Side-chain changes in a minibinder against SarZ

The target is the HTH-type transcriptional regulator SarZ from Lactobacillaceae.

Target sequence: MSDTKPRLLDDQLCFAFYTASKKFNHFYQEALKPFHLTYPQYITMLALWETSPLTVRELGQRLNLDSGTLTPLLKRLEKQGWISRDRSEEDERQVDISLTDYAIEQRDVVYDRVNQCVDLLDLDLATYDAFLDQIRSVGDDLDNVRNDRKIQKSF

Starting binder sequence: GKLNQEEIEDLAVKLYDLYMYLFDKLNEAESSGDIAAAKAAAYDEFASKLAAYFKKYGYENVIRAFNIIALLF

Co-folded model of the target and the binder:
Amino acid sequence: MSDTKPRLLDDQLCFAFYTASKKFNHFYQEALKPFHLTYPQYITMLALWETSPLTVRELGQRLNLDSGTLTPLLKRLEKQGWISRDRSEEDERQVDISLTDYAIEQRDVVYDRVNQCVDLLDLDLATYDAFLDQIRSVGDDLDNVRNDRKIQKSF
Amino acid sequence: GKLNQEEIEDLAVKLYDLYMYLFDKLNEAESSGDIAAAKAAAYDEFASKLAAYFKKYGYENVIRAFNIIALLF
Repeated sequence: MSDTKPRLLDDQLCFAFYTASKKFNHFYQEALKPFHLTYPQYITMLALWETSPLTVRELGQRLNLDSGTLTPLLKRLEKQGWISRDRSEEDERQVDISLTDYAIEQRDVVYDRVNQCVDLLDLDLATYDAFLDQIRSVGDDLDNVRNDRKIQKSF
Repeated sequence: GKLNQEEIEDLAVKLYDLYMYLFDKLNEAESSGDIAAAKAAAYDEFASKLAAYFKKYGYENVIRAFNIIALLF
């Protein structure tokens, strides 16, 4: 791949990710507008709708965010009535995150709205799943390079 | 002077709330009778509140706090 002419900007994978990320952010801002949720808040709710309660540490591991970054987001979600934050009775230094009745009632409403917006992309299921797998594979490769310090070892 | 880690994290919560306030105001402005004027007002209010944070906490502390929440934008 790297033994010929350098790739032009529009053929750079890094630029494709950069532009796609900005476009997804805008898309989800529009899709989530009725709920006053940002994309990071939405994926937090997705995780909690799958498994609740979770500790802040467990949620951060699921979302690939450290607790310092996650805490402001969770305090906002609590203020908006989506979640409750409670000290664990077993370990007071641990904070449990659970869904409110409002969040439970709103799950299908949010799912339906987001699915209606995603349907506008007109992707068939096979195309959607293939793309998801390819993006996950790139992420795994990047994790492998970082976790094994391969750049530092090569130079 | 320099805030400790707990104080920086508390400031980060406040800054995140300020940015979410701007987000909410810009969203509301799209339903207003004069979208451009409503957005300009939202940005002016945001700028004033952000300036107050810089005055109260200093540039370095505000940047440290913003770096905590940068991934949320």

All structures and binding outcomes here are computed predictions, with no measurements behind them.

The first variant puts leucine in place of Val13 and asparagine in place of Phe23, both in binder helix 1. Against the template, meaning the best design so far and initially the starting sequence, the predicted outcome is a loss. Val13 rests against target Pro72 and Lys75, while Phe23 grazes target Leu37. The variant cannot be placed reliably, so the cost of a larger side chain cannot be separated from that of a lost ring.

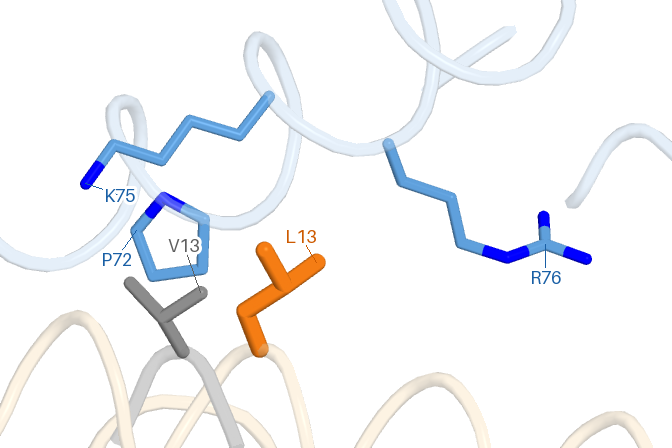
Leucine (orange) in place of Val13 (gray), with target Pro72, Lys75 and Arg76 (blue). These views use one predicted model apiece and draw its polar contacts as dashes; the text goes by what most predictions agree on, which may be fewer bonds.

Glutamine in place of Asn27, in helix 1, is predicted to leave binding about unchanged. Asparagine only brushes target Lys33 and His36. The longer amide settles against Lys33, and binder Ile68 meets target Gly68, but these contacts bring no clear benefit and the change is not kept.

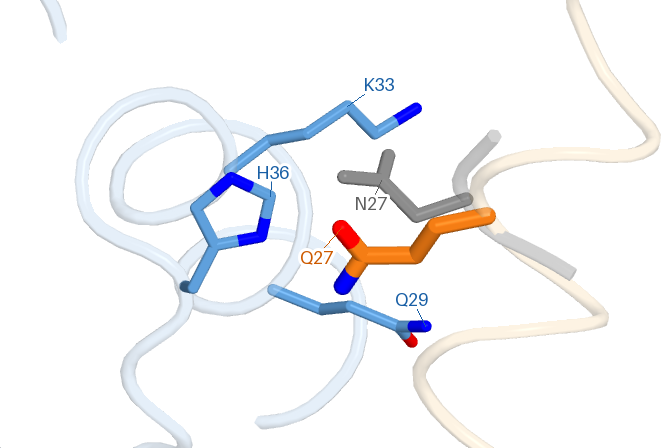
Glutamine in place of Asn27, with target Gln29, Lys33 and His36.

Calculations indicate that asparagine in place of Asp17, with methionine in place of Ile68, strongly disfavors complex formation. In the template, Asp17 of helix 1 forms a salt bridge with target Lys79, and Ile68 of helix 3 has a backbone hydrogen bond to target Thr69. Removing the charge is a plausible cost, although the variant yields no dependable structure and either change could contribute.

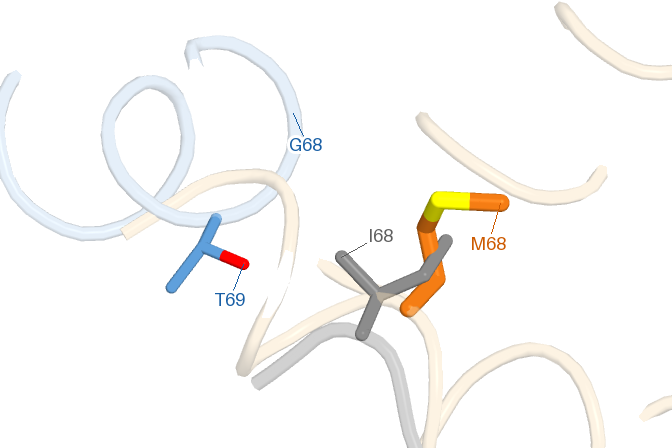
Methionine in place of Ile68, overlaid on the template's pose, with target Gly68 and Thr69.

The predicted outcome for tryptophan in place of Met20 is a loss relative to the template. This helix 1 methionine lies against target Thr38 and Arg76. A rigid indole may fit poorly where a flexible chain can adapt, but the variant's binding geometry is uncertain.

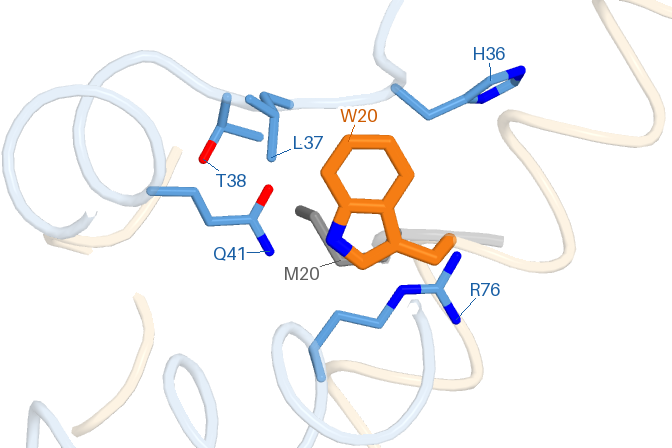
Tryptophan in place of Met20, with target His36, Leu37, Thr38, Gln41 and Arg76.

Serine in place of Asp17 greatly weakens predicted binding. A short, neutral hydroxyl cannot reproduce the salt bridge to target Lys79, and no convincing complex emerges. Together with the earlier asparagine variant, this single change suggests that negative charge matters here in the starting design.

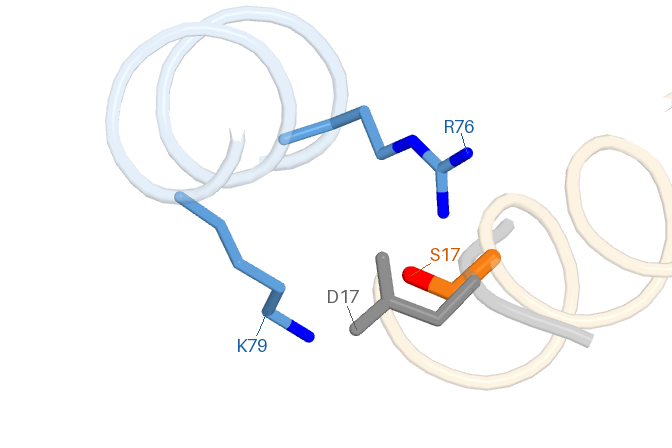
Serine in place of Asp17, overlaid on the template's pose, with target Arg76 and Lys79.

Histidine in place of Glu30, with lysine in place of Leu72, is calculated to disfavor the complex strongly. Binder Glu30, in helix 1, has no steady partner at this stage, whereas Leu72, in helix 3, nestles against target Thr69 and Leu73. Forcing a charge into that largely nonpolar contact is the likelier problem, though the changes are not separated and their new contacts are unresolved.

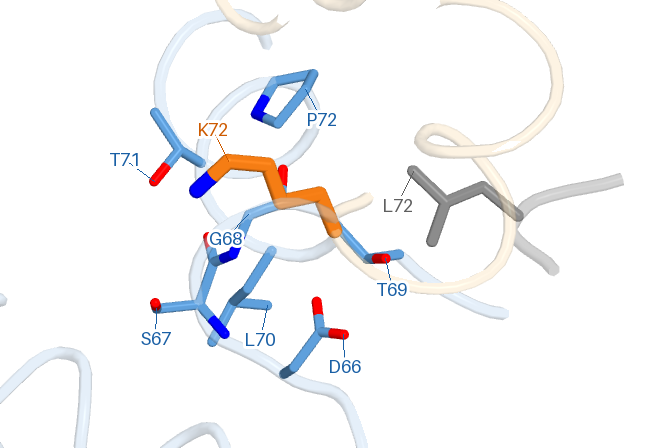
Lysine in place of Leu72, overlaid on the template's pose, with the target stretch from Asp66 to Pro72.

For leucine in place of Ala12 and isoleucine in place of Asn27, the predicted outcome is a gain. Both helix 1 changes enter the template. Leu12 only skims target Gly68 and Pro72, much as alanine skims Pro72. Ile27 turns glancing contact with target Lys33 and His36 into close packing, plausibly because its hydrocarbon suits the lysine's methylene chain and the histidine's ring. Nearby, binder Phe23 closes on target Leu37, and binder Asp24 meets and hydrogen-bonds to target His36. In exchange, binder Ile68 loses its hydrogen bond to target Thr69, and binder Ile69 loosens from target Pro72.

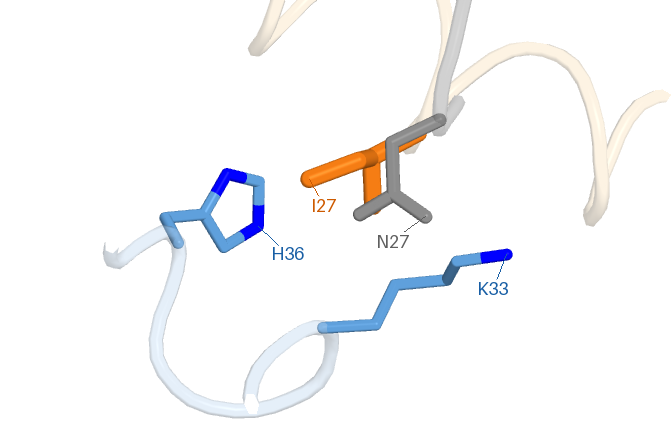
Isoleucine in place of Asn27, with target Lys33 and His36.

Asparagine in place of Phe23, with histidine in place of Phe73, is expected to weaken binding greatly. In the template, Phe23 lies across the target loop of His36, Leu37 and Thr38, and the terminal Phe73 also meets Thr38. Both replacements are more polar and may cover this loop poorly, but without a trustworthy complex neither can be singled out.

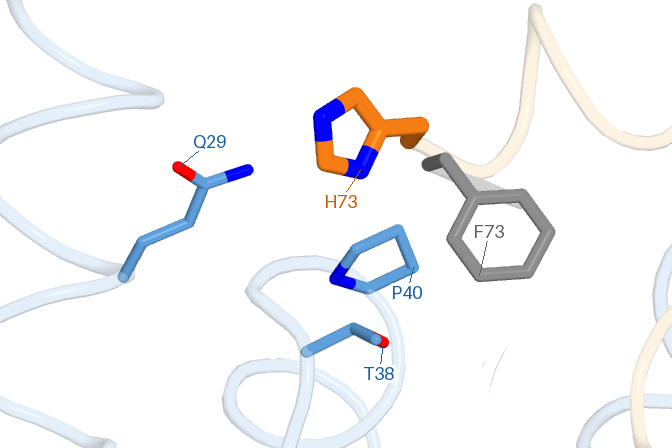
Histidine in place of Phe73, with target Gln29, Thr38 and Pro40.

Calculations indicate that asparagine in place of Ile68 strongly disfavors association. The isoleucine sits against target Thr69, and the variant has no well-defined bound arrangement. A branched hydrocarbon may suit the threonine's methyl group or help seat helix 3, a reading also compatible with the earlier methionine variant.

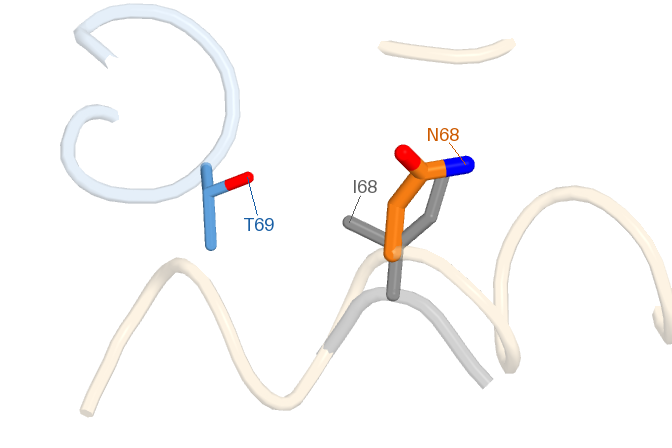
Asparagine in place of Ile68, overlaid on the template's pose, with target Thr69.

With leucine in place of Ile27, the computed outcome is a loss. Leucine still lies against target Lys33 and His36, but binder Asp24 loses its packing and hydrogen bond with that histidine, and a template salt bridge from binder Glu30 to target Lys33 disappears. Since the two side chains are isomers, branching seems to matter, perhaps by positioning the target residues for their other partners.

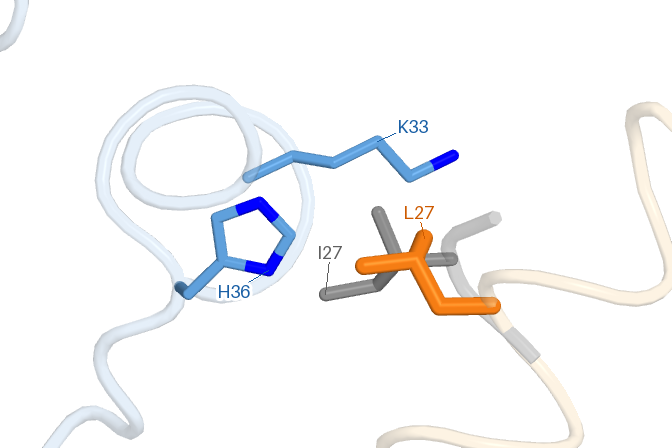
Leucine in place of Ile27, with target Lys33 and His36.

Serine in place of Ile35, with proline in place of Leu71, strengthens predicted binding, and both changes are carried forward. Position 35, in helix 2, has no lasting target contact before or after. Pro71, in helix 3, meets target Thr69 as the leucine does, while binder Ile68 trades its packing against Thr69 for the backbone hydrogen bond. Proline may reshape the end of the helix to favor that bond, although an indirect contribution from serine cannot be excluded.

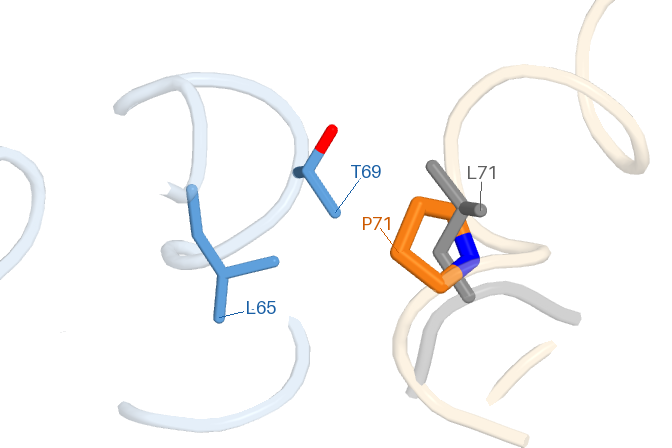
Proline in place of Leu71, with target Leu65 and Thr69.

Glutamine in place of Ile27, with tyrosine in place of Glu30, strongly disfavors the modelled complex. Glutamine scarcely reaches target Lys33 and gives up target His36. Tyrosine removes a close approach of like charges with the target's own Glu30, but forfeits the salt bridge to Lys33 and finds no steady partner. Binder Phe23 also loses its hold on target His36 and Leu37, and binder Asp24 its hydrogen bond to His36. A new hydrogen bond from binder Ser31 to Lys33 apparently cannot compensate.

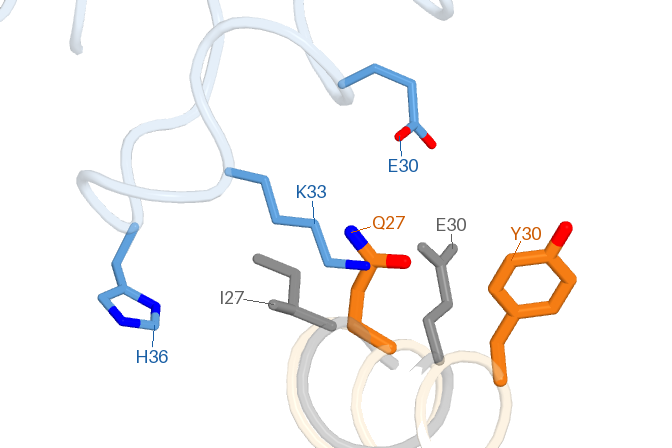
Glutamine in place of Ile27 and tyrosine in place of Glu30, with target Glu30, Lys33 and His36.

The predicted outcome for aspartate in place of Glu30 and arginine in place of Ile69 is a large loss. Aspartate keeps the charge but may fall short of target Lys33. Arginine brings bulk and charge to a helix 3 site that lightly touches target Thr69 and Pro72. Both explanations are tentative, because the variant's position on the target is unresolved.

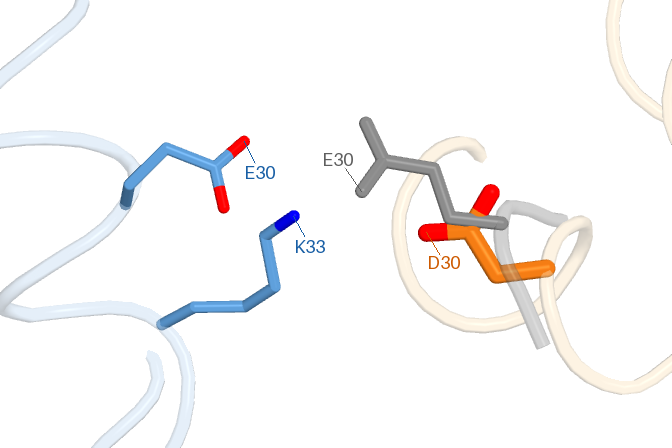
Aspartate in place of Glu30, overlaid on the template's pose, with target Glu30 and Lys33.

Alanine in place of Leu12 is predicted to strengthen binding greatly, and this return to the starting residue joins the template. Leu12 by now presses against target Pro72, whereas alanine only grazes it and binder Ile69 regains its packing there. The smaller residue may let helix 3 settle against the proline. A salt bridge from binder Asp17 to target Arg76 is lost, so the contacts only partly explain the size of the gain. The result suggests that the earlier paired gain comes from Ile27.

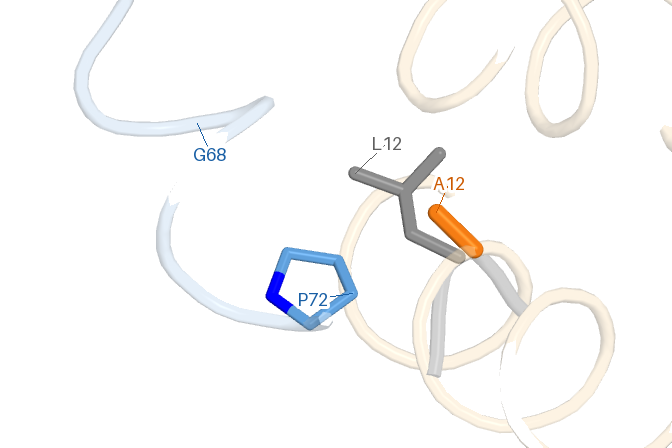
Alanine in place of Leu12, with target Gly68 and Pro72.

Calculations indicate that alanine in place of Tyr16 strongly disfavors complex formation. This helix 1 tyrosine hydrogen-bonds to target Gln41 and lays its ring against target Pro72, Leu73 and Arg76. A methyl group can fill neither role, which probably explains why no reliable binding mode remains.

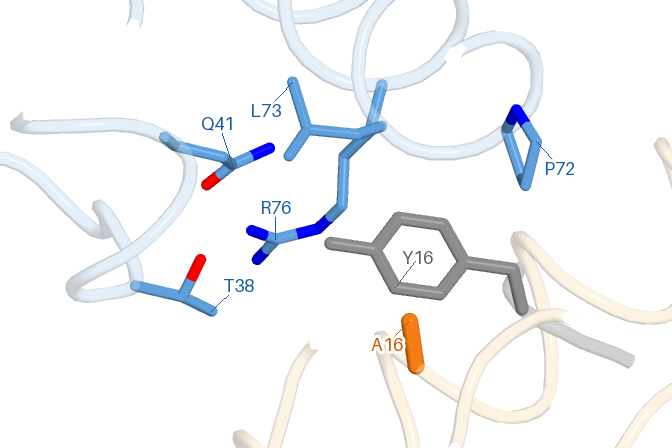
Alanine in place of Tyr16, with target Thr38, Gln41, Pro72, Leu73 and Arg76.

For tyrosine in place of Met20 and leucine in place of Asp24, both in helix 1, the computed outcome is a large loss. Tyr20 keeps the contacts with target Thr38 and Arg76, and adds hydrogen bonds to target Gln80 and the His36 backbone. Binder Asp17 also regains its salt bridge to Arg76. However, Leu24 touches His36 without the aspartate's hydrogen bond or its salt bridge to Arg76, and binder Tyr16 loses its bond to target Gln41. The new polar contacts appear to be worth less than those they displace.

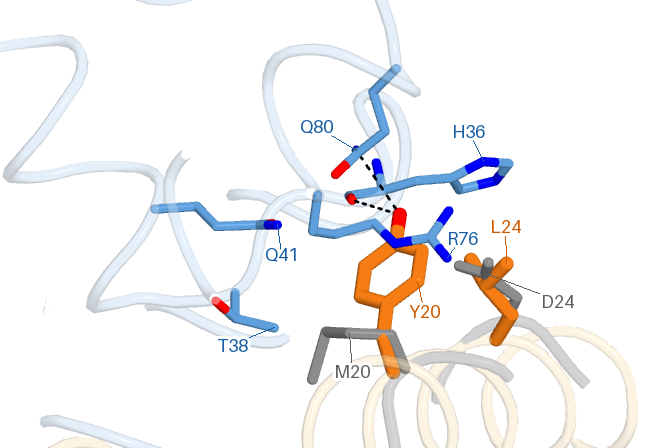
Tyrosine in place of Met20 and leucine in place of Asp24, with target His36, Thr38, Gln41, Arg76 and Gln80.

The best design overall is the variant that restores Ala12, and it is predicted to bind far better than the start. It carries isoleucine in place of Asn27, serine in place of Ile35 and proline in place of Leu71.

Final binder sequence: GKLNQEEIEDLAVKLYDLYMYLFDKLIEAESSGDSAAAKAAAYDEFASKLAAYFKKYGYENVIRAFNIIAPLF

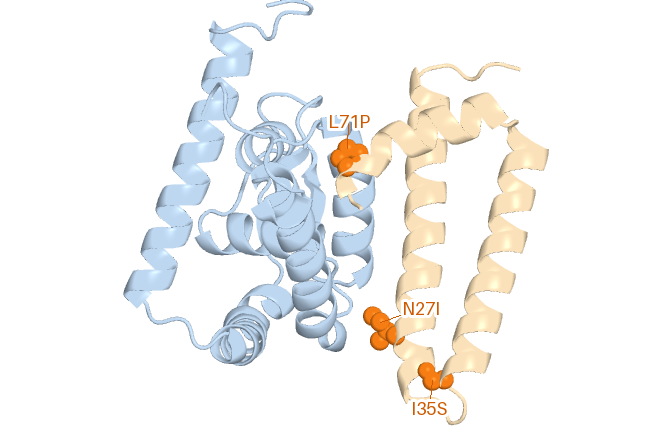
The final complex, with the target pale blue, the binder pale orange and side chains that differ from the start as orange spheres.

The predictions favor a binder whose helix 1 offers Tyr16 to target Gln41, Pro72, Leu73 and Arg76, flanked by a small Ala12, a compact Val13 and a flexible Met20. Toward target Lys33 and the loop from His36 to Thr38, they favor an aromatic Phe23, a beta-branched Ile27, and acidic Asp24 and Glu30, which pair with target Arg76 and Lys33 respectively. Binder Asp17 is worth keeping on the evidence of the starting design, although its salt bridge is absent from the final interface. In helix 3, they favor nonpolar Ile68, Ile69, Pro71 and Leu72 against target Thr69, Pro72 and Leu73, with the proline tested only alongside Ser35.

The predictions argue against extra bulk at binder positions 12 and 20, leucine at 27, loss of the ring at 16 or the charge at 17, and asparagine at 68. Less directly, because the evidence comes from paired changes, they discourage positive charge at 69 and 72, polar replacements for Phe23 and Phe73, and giving up the bonds of Asp24 to gain contacts elsewhere.